# Edits to a minibinder against high molecular weight rubredoxin

The target was high molecular weight rubredoxin, a bacterial redox protein. Its binding site was a patch of helices and loops where nonpolar surface lay beside several positively charged side chains.

Target sequence: MLDLESLFKLNYGMCIVSSKNDGRFNGCIVNTVFQLTPEPPMVAASINRNCLTHEYIASSKVFAVSILSQETPMSFIGRFGFRSGRDIKKFEHVNCKTGQTGAPIILDNTVGFIEAEVTESIDVKTHTLFIAKIVACETLNANKEPMTYAYYRDIKHGKTPKTAATYIKVKPKTETRKGIKNMKKYKCLMCGYIYDPAIGDADNGVEAGTAFEDLPDDWVCPDCGAAKDEFEPVED

Starting minibinder, 77 residues: QEEPLTEDQRFDVVEEVYDEYFAEFKAEGPDAAANPKTLPKYDVWLWRVLMEVMEENEGLTYSERVAAQKAAIAASQ

Computed backbone of the complex, before any changes:
């Protein structure tokens, strides 16, 4: 039996891979971009065959990689990760430029970019692995940290679309709920709000199954703003 | 009088309201917006509130959905 959650220990970035076709641009969120060789510098990207960006790369044989910063807003990620360029013009109002490949390089929320020319492609079930020569690359915003896939999942609580190469189907959280029943509830002494680990605090990014002790030090009562030290455990 | 919005149109509402509130957050609290602990909490909270309204399948118009999302933000604060 495969323990698929172990795959979350692999390290990935968060990028927009983009390309062109017939004067149009498209791009999608891809976390499966990695360097293959240092000399010549080569990169690979795993792209779902049903995505419009796949069609553009297969036709033009070029793509750009825009490496996203940690500060990238969730709406920007949502636009490129959950919406189809078949249904909307993703690049409308997006600050971008073109280099020698003609593929669009996104400048918004980007710490660096790569332009690549495809030399080989390999179909791997639902995805194509595009193998490419890096023909241009540049650091933007050297003072900003890149976003990692782990940061996206763990800090931003981002979801992975089912079309992504890194999508993992996870069992329902019923097993986590068994441990939740042993966790103590905490009562706000200022207003009477009950923090229930079985419910969490979804409005503030706290998932069900989070013990009160594991809440961030700066977490506050969602009803009145009282700090954690204004809470006391509740016994059944 | 309008037909119910498509999912893509409901996403358009989310992006509009998100961008408005995120810009106001940055303008009103530049120190908070630069704080690596505060910024992601605001981003996650705002996105979750708006996506919950987006996923509801009611026959609201575009402007009614903008109002509903702003009301949900106010109710969450």
């Amino acid at each position: 039996m495969l323990d698929l959650e172990s795959l979350f220990k692999l390290n990935y970035g968060m990028c927009i891979v983009s390309s062109k076709n017939d004067g149009r641009f498209n791009g999608c969120i891809v976390n499966t971009v990695f360097q293959l060789t240092p000399e010549p510098p080569m990169v690979a990207a795993s792209i779902n065959r049903n995505c419009l960006t796949h069609e553009y790369i297969a036709s033009s044989k070029v793509f750009a990689v825009s490496i996203l910063s940690q500060e990238t807003p969730m709406s920007f990620i949502g636009r490129f990760g959950f919406r189809s360029g078949r249904d909307i013009k993703k690049f409308e109002h997006v600050n971008c430029k073109t280099g020698q490949t003609g593929a669009p390089i996104i400048l918004d929320n980007t710490v660096g970019f790569i332009e690549a020319e495809v030399t080989e492609s390999i179909d791997v079930k639902t995805h194509t692995l595009f193998i490419a020569k890096i023909v241009a690359c540049e650091t933007l915003n050297a003072n900003k940290e890149p976003m990692t896939y782990a940061y996206y999942r763990d800090i931003k609580h981002g979801k992975t679309p089912k079309t992504a190469a890194t999508y993992i189907k996870v069992k329902p959280k019923t097993e986590t709920r068994k441990g939740i029943k042993n966790m103590k509830k905490y009562k706000c002494l200022m207003c009477g709000y009950i923090y229930d680990p079985a419910i969490g605090d979804a409005d503030n990014g706290v998932e069900a199954g989070t013990a009160f002790e594991d809440l961030p030090d700066d977490w506050v009562c969602p009803d009145c703003g009282a700090a954690k030290d204004e809470f006391e455990p509740v016994e059944d | 009088q309008e037909e119910p919005l498509t999912e893509d149109q409901r996403f358009d509402v989310v992006e509009e309201v998100y961008d408005e509130y995120f810009a106001e957050f940055k303008a009103e609290g530049p120190d908070a917006a630069a704080n690596p602990k505060t910024l992601p909490k605001y981003d996650v909270w705002l996105w979750r509130v708006l996506m919950e309204v987006m996923e509801e399948n009611e026959g609201l118009t575009y402007s009614e959905r903008v109002a509903a999302q702003k009301a949900a933000i106010a109710a969450s604060q």

All complexes described here were modelled, and the binding outcomes drawn from them were predictions, not measurements.

The starting binder met the target through two helices. On helix 1, D8, D12 and E15 formed salt bridges with target R83, and F11 rested against the same arginine. On helix 3, D43 and W47 covered the target stretch from P73 to G78, while V44 touched target K156 and H157. Each mutant was made by editing the running best, initially this starting binder, and was compared with it.

## Mutant 1: F to I at position 11

Predicted affinity fell with the edit of F to I at position 11, in helix 1. The phenyl ring had lain against target R83, whereas the isoleucine mutant could not be placed reliably on the target. A flat ring may suit an arginine better than a shorter, branched side chain does. The starting design remained the running best.

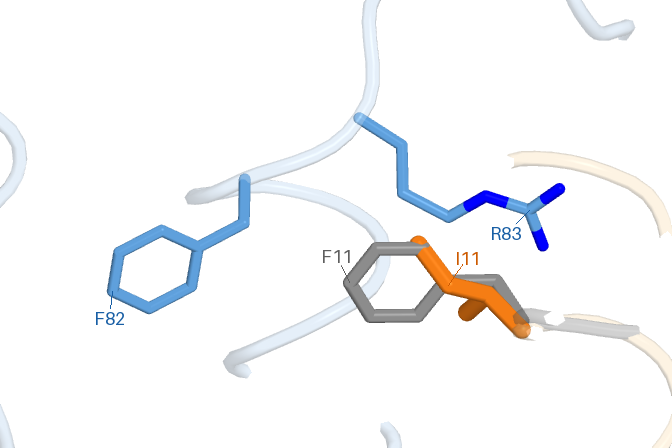
F to I at position 11, overlaid on the earlier pose, with the old side chain in gray, the new one in orange and target F82 and R83 in blue. Here and below, any dashes link polar atoms that lie close in one sampled model; the discussion ignores those that don't recur across predictions.

## Mutant 2: F to M at position 22

The edit of F to M at position 22, in helix 1, was predicted to improve binding. F22 had touched target P73, but the methionine made no lasting contact, and the binder shifted. Binder F11 gained contact with target F82, binder R48 reached target H157, and binder E55 formed a salt bridge with target K159. In exchange, binder Y18 lost its contact with target P73 and its hydrogen bond to the M74 backbone, and binder L39 left target E71. The benefit probably came from this repositioning, and the mutant became the running best.

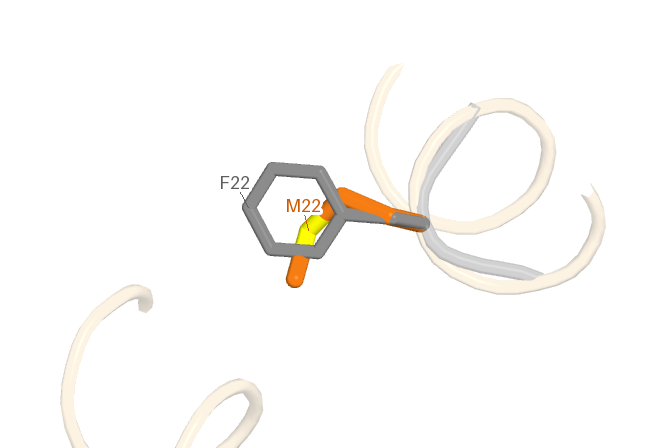
F to M at position 22, with the old binder overlaid on the new pose and no target residue near enough to draw.

## Mutant 3: D to S at position 8

Predicted binding was stronger after the edit of D to S at position 8, in helix 1. The aspartate had formed a salt bridge with target R83 but had also sat close to the negative charge of target D87. Serine kept the backbone hydrogen bond to R83 and the contact with D87, and it replaced the salt bridge with a hydrogen bond. Relief of the repulsion plausibly outweighed the lost ion pair. S8 was carried forward with M22.

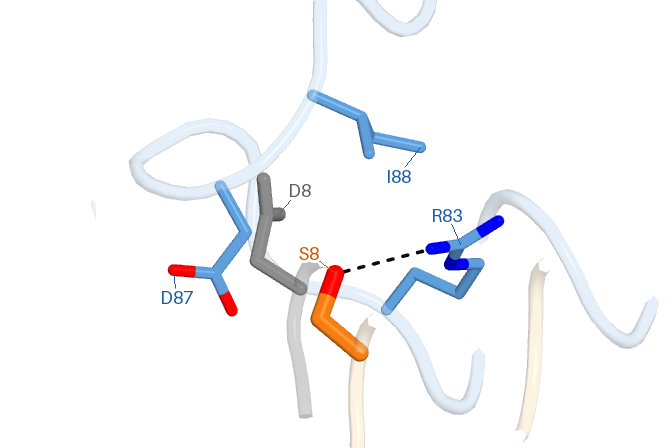
D to S at position 8, with target R83, D87 and I88.

## Mutant 4: F to L at position 11

The mutant with F to L at position 11 underperformed in silico. In the running best, F11 touched both F82 and R83 of the target. Leucine reached only R83, and binder E15 no longer packed against that arginine. As with isoleucine, hydrophobicity alone appeared not to substitute for the size and shape of the ring, and F11 stayed.

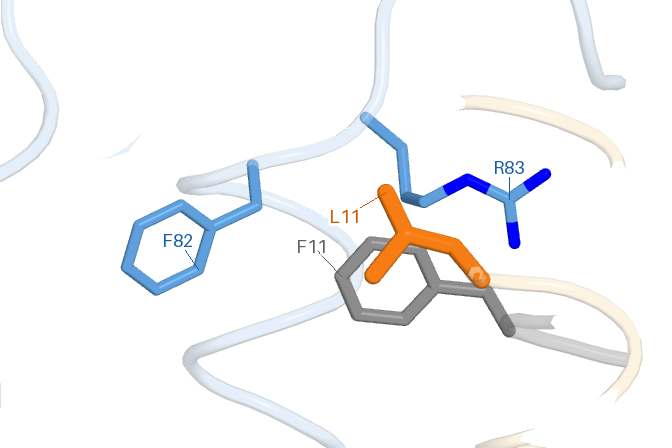
F to L at position 11, beside target F82 and R83.

## Mutant 5: T to N at position 6 and S to H at position 8

With T to N at position 6 and S to H at position 8, predicted affinity fell sharply. Position 6, in a loop, had no consistent target contact before or after. Histidine still hydrogen-bonded to target R83 and touched D87, but the backbone hydrogen bond to R83 disappeared, as did the packing of binder E15 against it. The bulkier ring may have fitted poorly, although the two edits were not separated. Neither was kept.

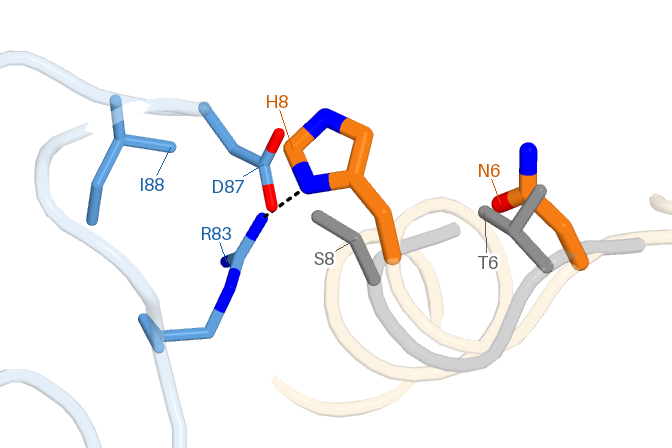
S to H at position 8 and T to N at position 6, with target R83, D87 and I88.

## Mutant 6: E to P at position 3

The edit of E to P at position 3 was predicted to be neutral. Neither residue engaged the target from this N-terminal loop, and although the pose moved, the running best was unchanged.

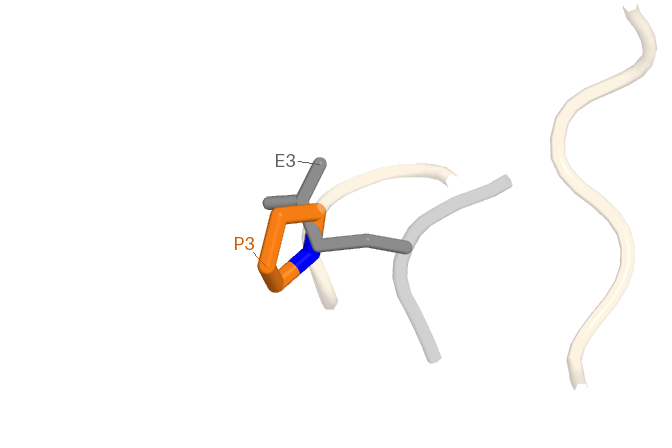
E to P at position 3, with no target residue close enough to show.

## Mutant 7: S to G at position 8 and D to P at position 43

Together, S to G at position 8 and D to P at position 43 were predicted to impair binding severely. S8 had hydrogen-bonded to target R83, while D43, in helix 3, had lain against target P73 and M74 and hydrogen-bonded to the M74 backbone. The mutant had no dependable binding arrangement and was discarded. Both edits removed hydrogen-bonding side chains, and both glycine and proline tend to destabilize helices, so either could have contributed.

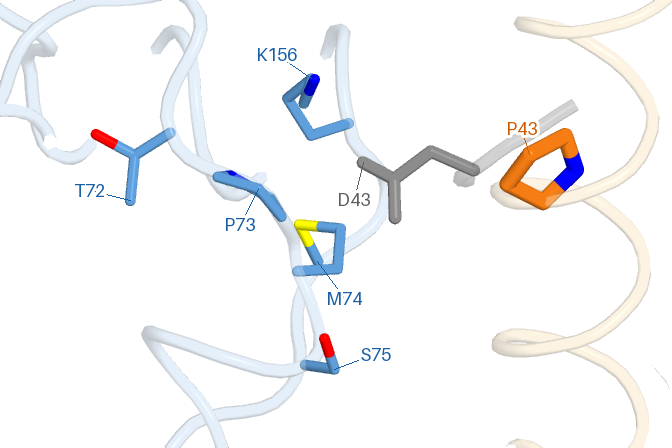
D to P at position 43, with target T72, P73, M74, S75 and K156.

## Mutant 8: T to S at position 38

Predicted affinity was about the same with T to S at position 38. This helix 3 position made no persistent target contact with either side chain, so the lost methyl group seemed to matter little. The edit was not retained.

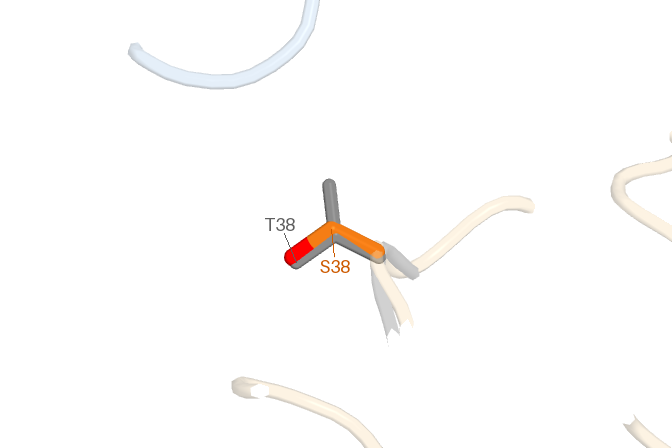
T to S at position 38, with the old binder superimposed on the new pose and no target residue within drawing range.

## Mutant 9: R to L at position 65

The mutant with R to L at position 65, in helix 4, performed on a par with the running best in silico. Neither side chain held a contact with the target. The pose shifted and binder E15 stopped packing against target R83, which suggested that losing this contact need not be costly by itself. R65 stayed.

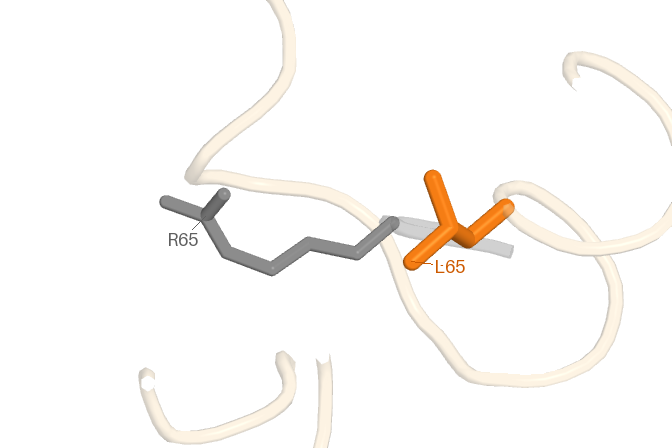
R to L at position 65, with no target residue near enough to appear.

## Mutant 10: W to E at position 47

The edit of W to E at position 47, in helix 3, was predicted to be strongly deleterious. The tryptophan had covered target M74, S75 and G78, and without it the binder could not be positioned with confidence. Glycine leaves room on a helix surface for a broad ring, and a smaller, charged glutamate was probably a poor match for that patch. W47 was retained.

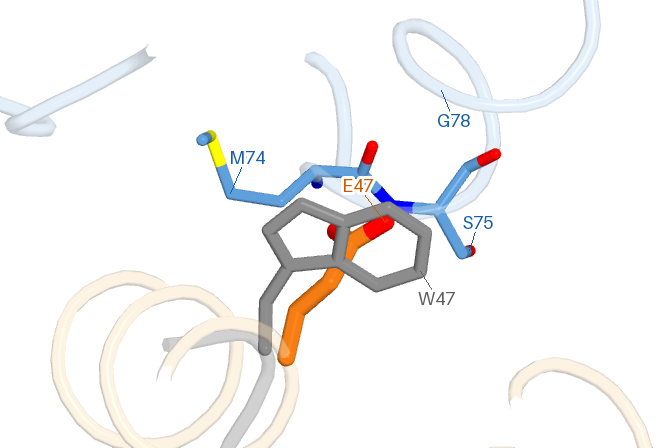
W to E at position 47, overlaid on the earlier pose, with target M74, S75 and G78.

## Mutant 11: F to Q at position 11 and V to T at position 49

Predicted binding was much weaker with F to Q at position 11 and V to T at position 49. Glutamine touched target R83 and hydrogen-bonded to it, but did not reach F82. The binder shifted, and packing was lost between binder S8 and target D87 and between binder E15 and target R83. Position 49, in helix 3, had no stable target contact in either form. Loss of the ring fitted the earlier results at position 11, though the threonine may have added to the damage. Both edits were dropped.

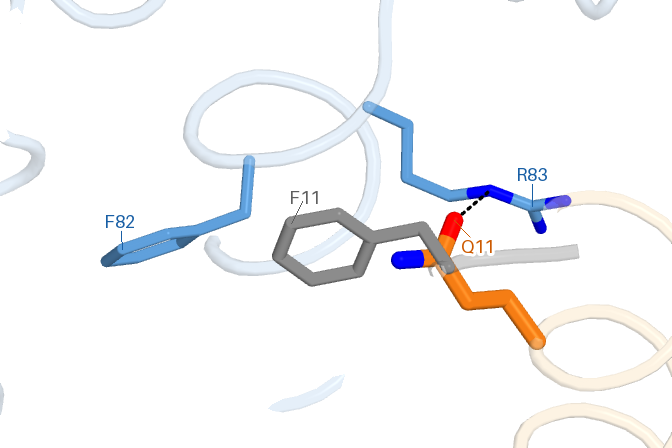
F to Q at position 11, with target F82 and R83.

## Mutant 12: D to L at position 43 and E to R at position 52

The mutant combining D to L at position 43 and E to R at position 52 underperformed by a wide margin in silico. No reliable complex emerged. Leucine could not supply the aspartate's hydrogen bond to the backbone of target M74, which offered one explanation. E52, also in helix 3, had made no regular target contact, but an effect of its charge reversal could not be excluded. The running best stood.

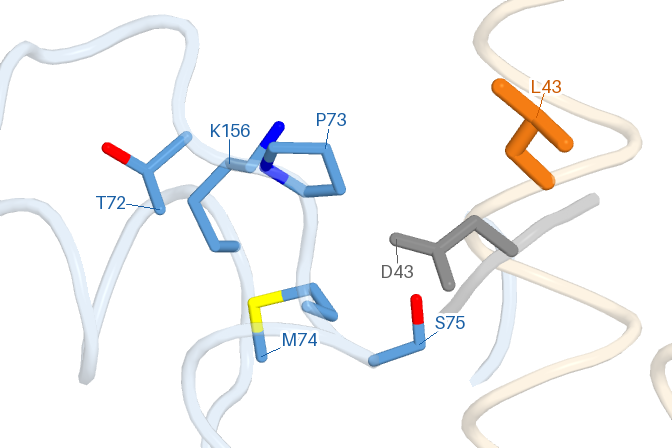
D to L at position 43, near target T72, P73, M74, S75 and K156.

## Mutant 13: D to N at position 43

Predicted affinity fell steeply with the single edit of D to N at position 43. Asparagine is almost the same size as aspartate, yet the binder's placement became uncertain. The carboxylate itself therefore seemed important, perhaps as a stronger hydrogen bond acceptor for the backbone of target M74, or as a negative charge near target K156. This reading also fitted the proline and leucine mutants, and D43 was kept.

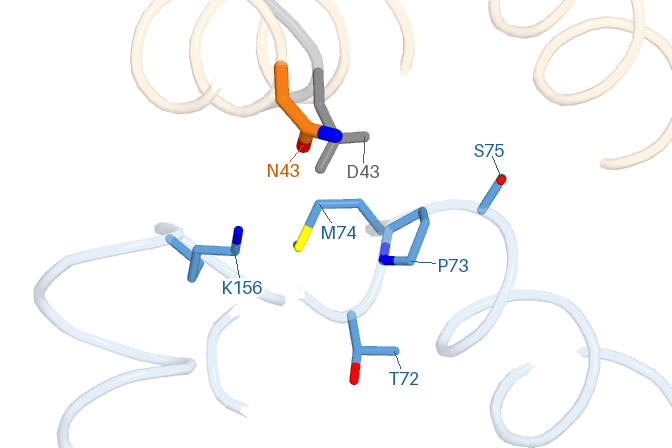
D to N at position 43, alongside target T72, P73, M74, S75 and K156.

## Mutant 14: Q to Y at position 77

The edit of Q to Y at position 77 left predicted binding essentially unchanged. Neither residue formed a lasting target contact from the binder's C-terminus, and the edit was not carried forward.

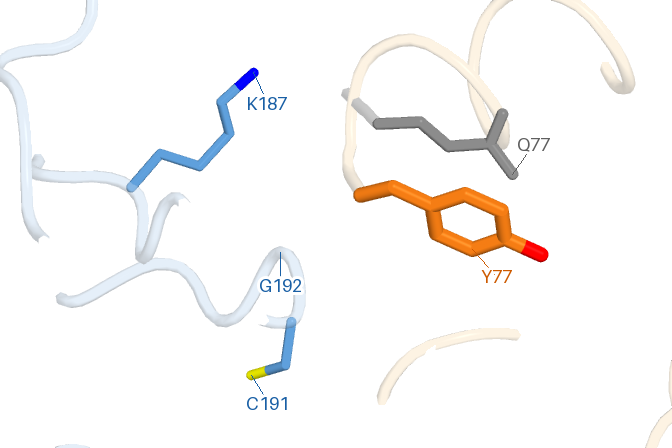
Q to Y at position 77, with target K187, C191 and G192.

## Mutant 15: Q to E at position 9 and P to E at position 40

Predicted affinity rose with Q to E at position 9 and P to E at position 40. Position 9, in helix 1, had no consistent target contact with either residue. P40, in helix 3, had touched target I155 in the starting design but had no steady partner in the running best. Glutamate there lay against target Y151, hydrogen-bonded to it and formed a salt bridge with target K156. These contacts offered a plausible explanation, but neither edit was tested alone. Both entered the running best.

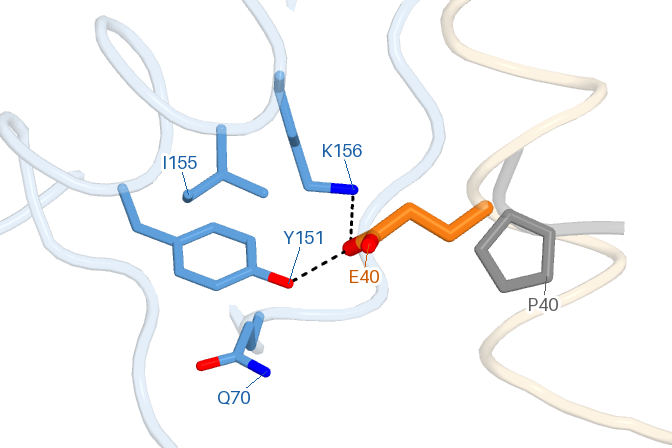
P to E at position 40, with target Q70, Y151, I155 and K156.

## The final design and its edits

Mutant 15 was the best design overall, with a confidently modelled interface and far stronger predicted binding than the start. It carried D to S at position 8, Q to E at position 9, F to M at position 22 and P to E at position 40.

Final sequence: QEEPLTESERFDVVEEVYDEYMAEFKAEGPDAAANPKTLEKYDVWLWRVLMEVMEENEGLTYSERVAAQKAAIAASQ

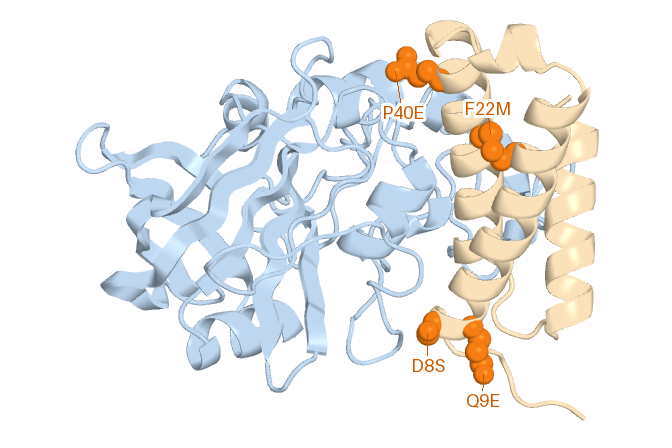
The whole final complex, with the target in pale blue, the binder in pale orange and side chains that differ from the start as orange spheres.

On helix 1, the predictions favored surrounding target R83 with an aromatic ring at position 11, which also reached target F82, and a small, neutral hydrogen-bonding residue at position 8, beside target D87. Binder D12 and E15 supplied salt bridges to R83, E15 also paired with target R79, and binder Y18 touched target S75, although none of these was edited. At position 22, methionine was preferred to phenylalanine, apparently through its effect on the pose.

On helix 3, the predictions favored aspartate at position 43 against the backbone of target M74, and tryptophan at position 47 over target M74, S75 and G78. Glutamate at position 40, facing target Y151 and K156, was favored when introduced with binder E9. They disfavored aliphatic or polar replacements for F11, a negative charge at position 8, an acid in place of W47, and even a conservative replacement for D43. Edits at binder positions 3, 38, 65 and 77, outside the interface, offered no predicted gain.